# Nanobody edits against a Co-chaperone DjlA N-terminal domain-containing protein

The target was a Co-chaperone DjlA N-terminal domain-containing protein from a Caldilineaceae bacterium.

Target sequence: MTVHLRTPREAFAAVAWLVCSADKSGSSAEFRFLYEQVQELAIFQGCDRVEFQQLLGTTFSKLFQALPTGELTIPEDQVKSLIAEIRALLSPELQVEAYKMAEALAAVDTVCAVEATILARLRDGLAIDEARLMAL

Starting nanobody, numbered sequentially along the chain: QVQLVESGGGLVQAGGSLRLSCAASGSSFRLGIVGWYRQAPGKQRDFLAVIKRAGGAYYADSVKGRFTISRDNAKNTAYLQMNSLKVEDTAVYYCAADFEGLPDKTYWGQGTQVTVSS

Co-folded model of the target and the binder:
């Protein structure tokens, strides 16, 4: 699937979407947590809560529209291509920050097997290893 | 046999409102994630909204602020409240869902017609 993400901000929203769409039981509280998680990043300088909500809404709409006809969640065989599009928009430092955001987002509720799989796919597709996580 | 049944469609004047329902029938399985879509003649099926089991909801930009997705888990039913309807909202409206305890598979309803007159 190809969504035509254009900015690092959209790439972060797509990472959030991968985790949020995998968590079928979640509540609306994830949005508030997500903004607090990313607002300190330089790419979000000047992005207030309203602009962030608009970013999520626009990006999530693109992603749901790009799903194969009749699918409510991204098929496994398309997760790699979406992560490749995300990676292309992120510097190596931002790839680590996006993964940390995904980890924190999944930990808000009980991590299910599908969320654990998505985190593993992100770790592989963004080339995240222990050295990169610890470098800060 | 698990089925989704949409209801609440019909003819409405522009500026009006409708509430669509999506109910699971023939099953003791609970609705999982529920989505609403629509399709106008000759067009692709458009995403409108999706709701998770605990109420987290997401909307297409085209309907945000006018449409509200909700669910009543005790009734095993999801809803789409549509306000400030426009002629361009005319379409067949479909719900789609999965079910707790069933393999990942999306079930679709038959659709309900919504016609908005000027």
């Amino acid at each position: 699937m190809t969504v035509h993400l254009r900015t690092p901000r959209e790439a972060f929203a797509a990472v959030a979407w991968l985790v949020c769409s995998a968590d079928k039981s979640g509540s609306s509280a994830e949005f508030r947590f997500l903004y607090e998680q990313v607002q300190e990043l330089a790419i979000f300088q000047g992005c207030d809560r309203v602009e962030f909500q608009q970013l999520l809404g626009t990006t999530f709409s693109k992603l749901f529209q790009a799903l194969p006809t009749g699918e409510l969640t991204i098929p496994e065989d398309q997760v790699k291509s979406l992560i490749a599009e995300i990676r292309a928009l992120l510097s190596p430092e931002l790839q680590v920050e996006a993964y940390k955001m995904a980890e924190a987002l999944a930990a808000v509720d009980t991590v299910c097997a599908v969320e654990a799989t998505i985190l593993a796919r992100l770790r592989d597709g963004l080339a995240i290893d222990e050295a990169r996580l610890m470098a800060l | 046999q698990v089925q989704l049944v949409e209801s609440g469609g019909g003819l409405v004047q522009a500026g009006g409102s409708l509430r669509l329902s999506c109910a699971a029938s023939g099953s003791s399985f609970r609705l999982g994630i529920v989505g609403w879509y629509r399709q106008a003649p000759g067009k692709q099926r458009d995403f409108l909204a999706v709701i998770k089991r605990a109420g987290g909801a997401y909307y297409a930009d085209s309907v945000k602020g006018r449409f509200t997705i909700s669910r009543d888990n005790a009734k095993n039913t999801a809803y789409l409240q549509m306000n400030s309807l426009k002629v361009e909202d005319t379409a067949v409206y479909y719900c789609a869902a999965d079910f707790e305890g069933l393999p990942d598979k999306t079930y679709w309803g038959q659709g309900t017609q919504v016609t908005v007159s000027s």

All structures and binding outcomes described here are computed predictions, with no experimental measurements behind them.

## The CDR2 turn and the base of CDR3

Step 1 assessed A54Q, and the predicted verdict was a large loss. In the starting design, Ala54 of the binder's CDR2 rested against Ser27 in a target loop. With the longer, polar glutamine, the binder could not be placed reliably, so no particular contact could be blamed. The starting design remained the baseline.

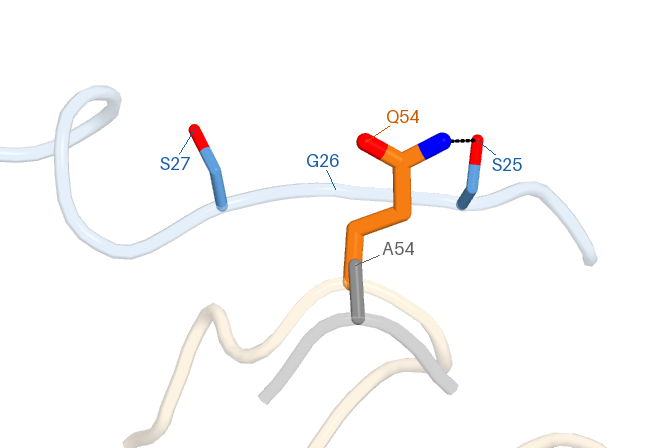
A54Q near target Ser25, Gly26 and Ser27, with the old side chain in gray, the new one in orange and target residues in blue. Each close-up shows one of several predicted models, with close polar atoms joined by dashes; only those that persist from model to model count as bonds in the text.

In step 2, G55L appeared to hurt predicted binding. Gly55, the next CDR2 residue, had only grazed target Gly26 and Ser28, and the leucine variant yielded no dependable binding geometry. Glycine allows backbone angles that are costly for other residues, so leucine may have strained or crowded the turn. Gly55 was retained.

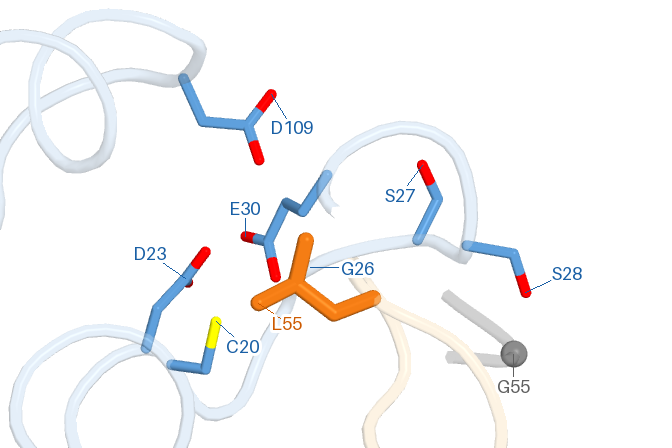
G55L, with the variant laid onto the earlier design's pose, near target Asp23, Gly26, Ser27, Ser28 and Glu30.

For the A96V variant of step 3, the interface was predicted to bind better. Ala96, at the base of CDR3, had brushed target Leu72, whereas valine lightly touched both Gly70 and Leu72. The binder shifted, and its framework Tyr37 left Leu72 to lie against target Thr69 and Gly70, hydrogen-bonding to the Gly70 backbone. Binder Phe47 lost a backbone hydrogen bond to target Gln65. Since valine itself made so little contact, the gain may have come from this repositioning. A96V entered the baseline.

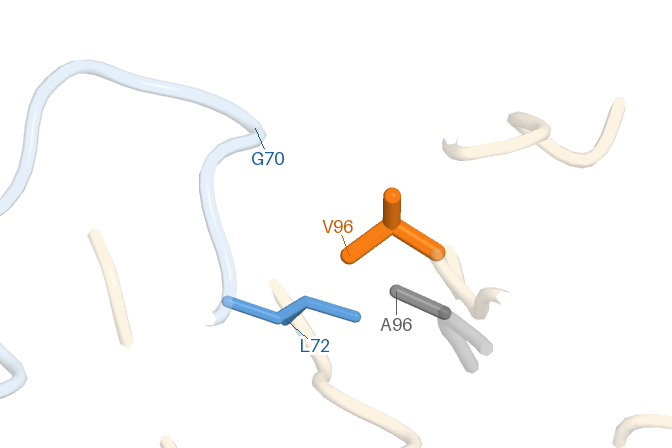
A96V near target Gly70 and Leu72.

Were R53S (step 4) adopted, the target would be expected to be held far more weakly. Arg53 in CDR2 had lain against target Ser25. Serine gave up that contact and made a backbone-to-backbone hydrogen bond with target Lys24, while binder Tyr37 lost its bond to Gly70. Binder Lys52 and Gly56 gained contacts with the target loop, but these apparently could not replace the long arginine side chain. The edit was dropped.

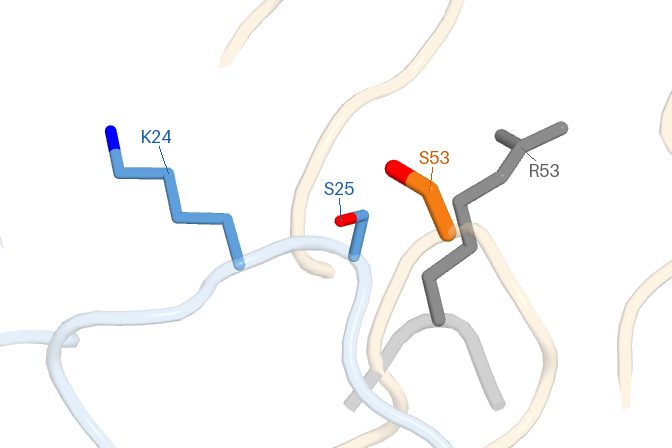
R53S near target Lys24 and Ser25.

## CDR2 along the target's helices and adjoining loop

Step 5, Y58W, was a predicted regression from the baseline. Tyr58 in CDR2 had sat against the target's helical residues Phe60, Ser61 and Phe64. Tryptophan kept both phenylalanines but exchanged Ser61 for Cys20. The binder moved, and its Tyr37 came away from target Thr69 and Gly70. An aromatic ring suits such a nonpolar surface, but the larger indole may have fitted only by displacing the binder. Tyr58 stayed.

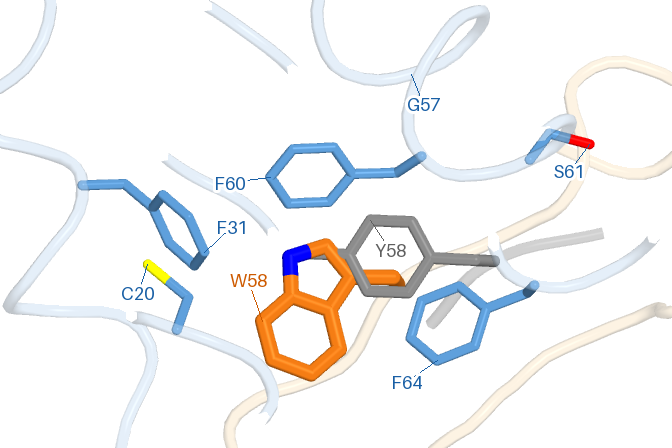
Y58W near target Cys20, Phe31, Phe60, Ser61 and Phe64.

For Y58N together with Y59G, in step 6, the computed binding verdict was strongly unfavorable. In the baseline, binder Tyr58 had covered target Phe60, Ser61 and Phe64, and its CDR2 neighbor Tyr59 had made a backbone hydrogen bond to Ser61. The double variant could not be positioned with confidence. Asparagine offers little nonpolar surface, and glycine could have loosened the strand, but their effects could not be separated. Neither edit was kept.

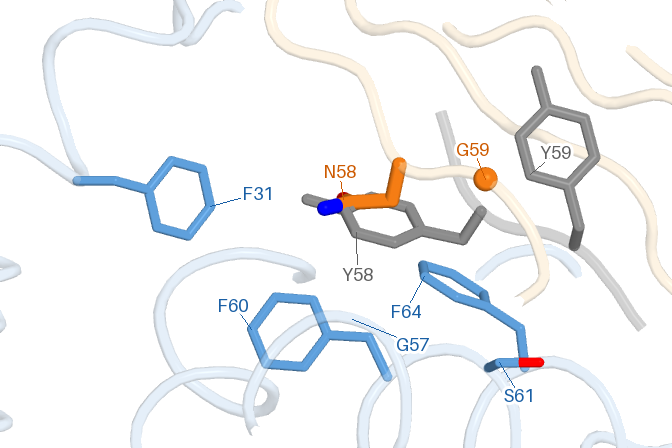
Y58N and Y59G near target Phe31, Gly57, Phe60, Ser61 and Phe64.

Step 7 evaluated V50Y and returned a large predicted loss. Val50, at the start of CDR2, had contacted target Phe64, and tyrosine reached no additional partner. The binder shifted, gaining a backbone hydrogen bond from its Arg45 to target Gln65 but losing the Tyr37 contacts with target Thr69 and Gly70. The space beside Phe64 seemed better suited to a compact hydrophobic side chain, and valine remained.

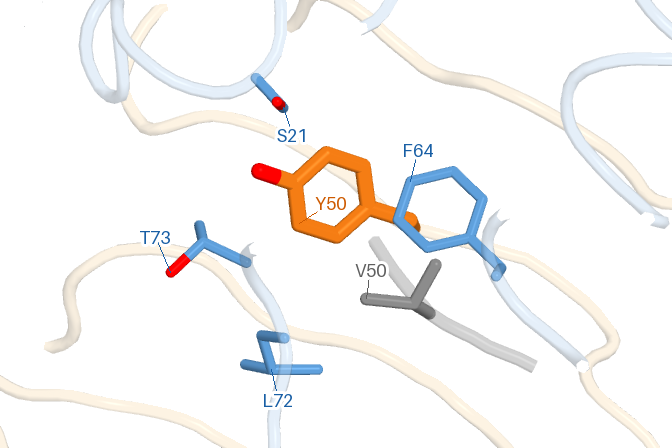
V50Y near target Ser21, Phe64, Leu72 and Thr73.

R53W, in step 8, seemed to hurt binding in the model. Like serine before it, tryptophan lost the arginine's contact with target Ser25 and made a backbone-to-backbone hydrogen bond with Lys24. The binder again moved, separating its Tyr37 from target Thr69 and Gly70. With both a small and a bulky replacement faring worse, arginine's combination of reach, flexibility and polarity probably suited this polar loop. Arg53 was retained.

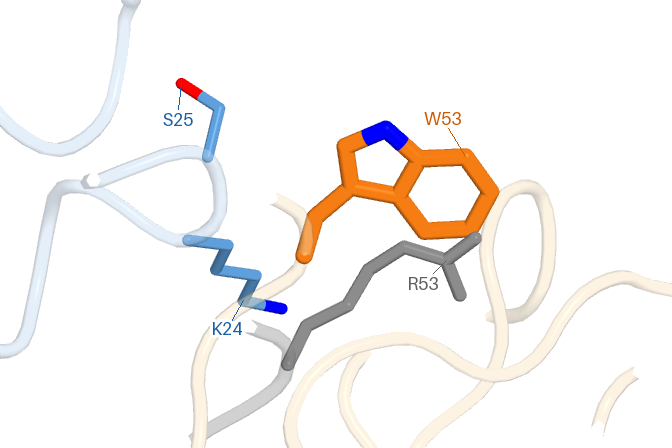
R53W near target Lys24 and Ser25.

For the step 9 variant carrying A54G and Y58F, the interface was predicted to bind worse. Glycine preserved the backbone hydrogen bond between binder position 54 and target Ser25 but lost the alanine's contact with Gly26. Phenylalanine at 58 kept target Phe60 and Phe64 and traded Ser61 for Phe31. Binder Tyr37 left target Thr69 and Gly70 and bonded to the Glu71 backbone instead. The loss could not be assigned to either edit alone, and the pair was discarded.

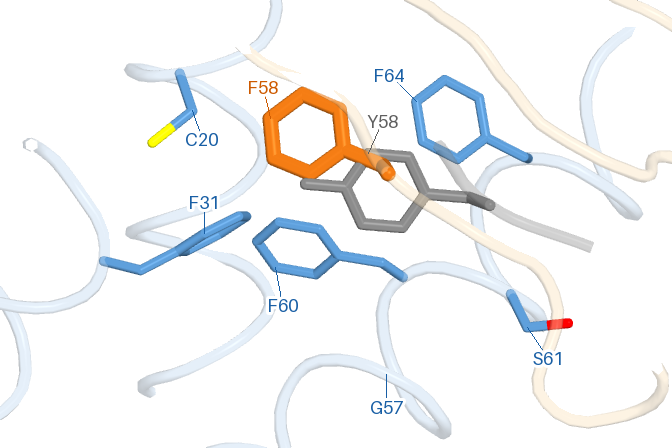
Y58F near target Cys20, Phe31, Phe60, Ser61 and Phe64.

With K52Y (step 10) adopted, the target was expected to be held more tightly. Lys52 in CDR2 had hydrogen-bonded to the backbone of target Cys20 and Asp23. Tyrosine instead lay against Cys20, Lys24 and Gly26, where a target helix runs into the loop. Binder Arg45 and Phe47 gained backbone hydrogen bonds to target Gln65, while Tyr37 lost its contacts with Thr69 and Gly70, which were evidently dispensable. The ring probably filled this junction better than a flexible chain, and it removed a positive charge near target Lys24. K52Y joined A96V in the baseline.

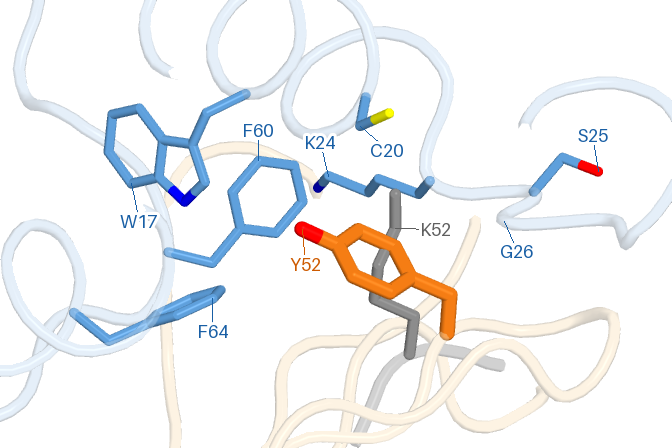
K52Y near target Cys20, Lys24, Gly26, Phe60 and Phe64.

Step 11, Y58F alone, was a predicted improvement on the baseline. Binder Tyr58 by then contacted target Leu56 and Phe60, and phenylalanine kept both while adding Phe31 and Gly57. Removing the hydroxyl plausibly let the ring settle into this nonpolar patch without burying a polar group. The same edit had been part of the loss in step 9, but there it came with A54G and with lysine at 52, and either might explain the difference. Y58F was carried forward.

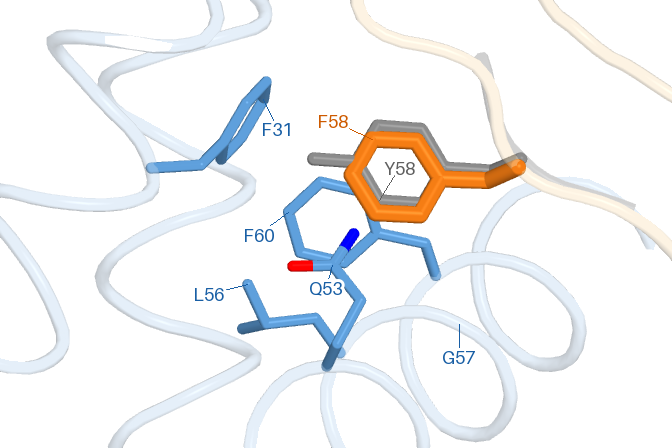
Y58F near target Phe31, Leu56, Gly57 and Phe60.

When A54Q was revisited in step 12, the computed binding verdict was about neutral. Glutamine kept the alanine's backbone hydrogen bond to target Ser25 and its contact with Ser27, and added packing against Ser25. The contrast with step 1 suggested that tolerance at this position depended on the rest of the binder, perhaps because Tyr52 and Phe58 now anchored CDR2 more securely. The baseline kept Ala54.

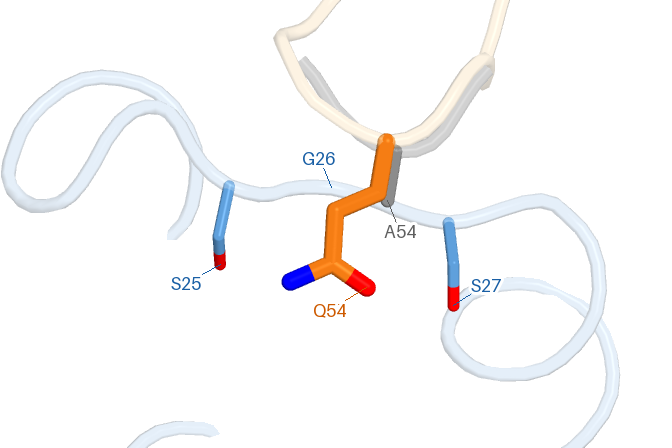
A54Q near target Ser25, Gly26 and Ser27.

Step 13 examined Y52S, for which the prediction was a large loss. Binder Tyr52 had bridged target Cys20, Lys24, Gly26 and Phe60, and the serine variant settled into no trustworthy arrangement. Serine retains a hydroxyl but lacks the ring, and was presumably too short to span these residues. Tyr52 stayed in place.

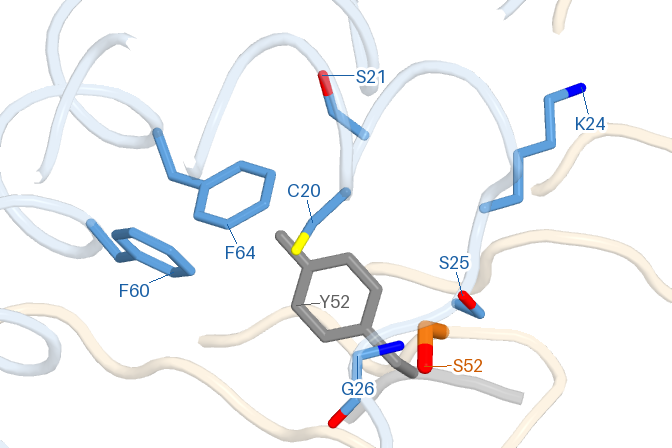
Y52S near target Cys20, Ser21, Lys24, Gly26 and Phe60.

## The CDR residues around target Lys24

In step 14, I33W appeared to hurt predicted binding severely. Ile33 in CDR1 had touched target Lys24 and Leu72, and tryptophan extended this to Ser21, Phe64 and Thr73. Elsewhere, binder Tyr37 lost a hydrogen bond to the target Phe64 backbone, Arg53 lost its backbone bond to Ser25, and Thr106 left Glu71. The indole may have acted as a wedge, making more contacts of its own at its neighbors' expense. Ile33 was retained.

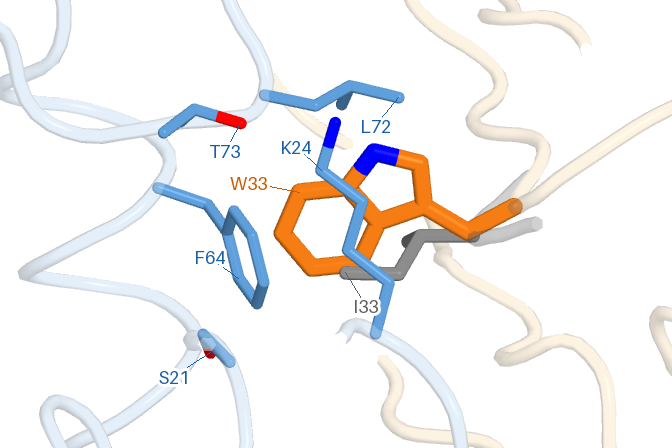
I33W near target Ser21, Lys24, Phe64, Leu72 and Thr73.

For the step 15 variant combining G32S and V96A, the interface was predicted to bind better. Gly32 in CDR1 had made no consistent target contact, and serine just reached target Lys24. Position 96 contacted target Leu72 as either valine or alanine. Binder Tyr37 gave up its bond to the Phe64 backbone and regained Leu72, while in CDR3 Asp98 gained a hydrogen bond to target Thr73 and Asp104 a salt bridge to Lys24. These polar contacts may account for the gain, although neither edit could be credited alone. Both entered the baseline, undoing step 3 and suggesting that valine's advantage had depended on context.

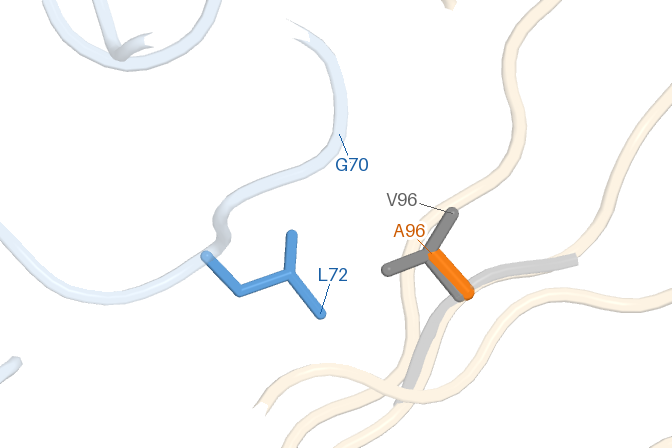
V96A near target Gly70 and Leu72.

Were D104E (step 16) adopted, the target would be expected to be held about equally tightly. Aspartate and glutamate at this CDR3 position both formed a salt bridge with target Lys24. The flexible lysine could presumably meet a carboxylate at either length. The baseline kept Asp104.

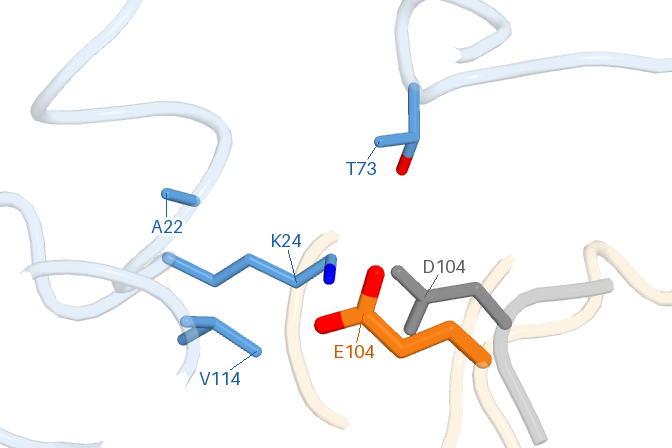
D104E near target Ala22, Lys24, Thr73 and Val114.

Step 17, Y52S on the updated baseline, was a large predicted regression. Binder Tyr52 had contacted target Cys20, Lys24, Gly26 and Phe60 and hydrogen-bonded to Ser21. The serine variant bound in a different orientation in the model, with Ser52 against target Ala120 and hydrogen-bonded to Asp124. Together with step 13, this suggested that the tyrosine helped hold the binder at its site. The edit was rejected.

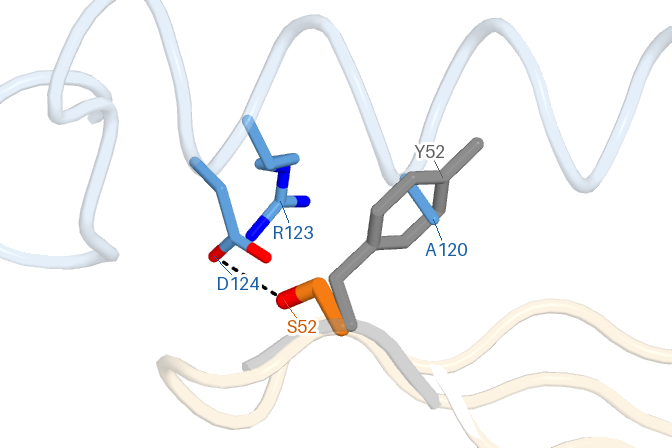
Y52S, with the old binder laid onto the new pose, near target Ala120, Arg123 and Asp124.

## The complete interface

The best design overall was the one from step 15, which differed from the start by G32S, K52Y and Y58F. It was predicted to bind far better than the starting nanobody, and its interface was modelled with confidence.

Final sequence: QVQLVESGGGLVQAGGSLRLSCAASGSSFRLSIVGWYRQAPGKQRDFLAVIYRAGGAFYADSVKGRFTISRDNAKNTAYLQMNSLKVEDTAVYYCAADFEGLPDKTYWGQGTQVTVSS

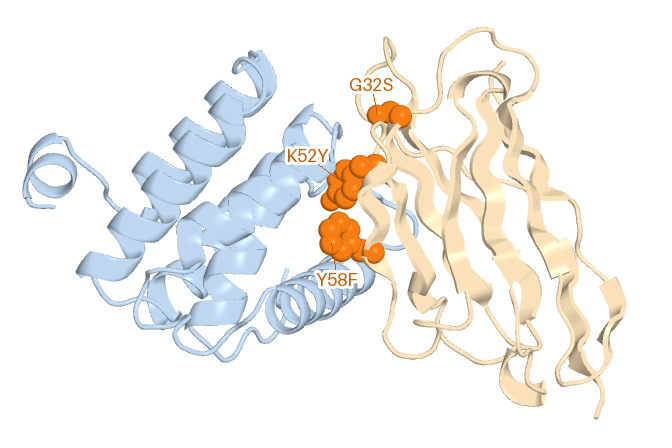
The whole final complex, with the target in pale blue, the binder in pale orange and the side chains that differ from the start as orange spheres.

The predictions favored two aromatic anchors in the binder's CDR2. Tyrosine at 52 filled the junction of target Cys20, Lys24, Gly26 and Phe60 and hydrogen-bonded to Ser21, while phenylalanine at 58 covered Phe31, Leu56 and Phe60. Between them, binder Arg53, Ala54 and Gly56 followed the target's Lys24–Gly26 stretch through backbone hydrogen bonds. Arginine was preferred at 53 and glycine at 55, whereas 54 tolerated glutamine only in the later background.

Around target Phe64 and Leu72, the models preferred the modest hydrophobic side chains of binder Ile33 and Val50, supported by Tyr37, Phe47 and a small residue at 96. Binder Asp98 and Asp104 met the charge of target Lys24, with glutamate serving about as well at 104. Binder Arg45 and Phe47 bonded to target Gln65, and Thr106 and Trp108 lined the Gly70–Leu72 loop, although these positions were not varied.

The predictions disfavored serine at binder position 52 or 53, leucine at 55, tyrosine at 50, tryptophan at 33, 53 or 58, and the joint removal of the rings at 58 and 59. On this target they favored side chains that fitted their space without displacing neighboring contacts over those that simply added bulk.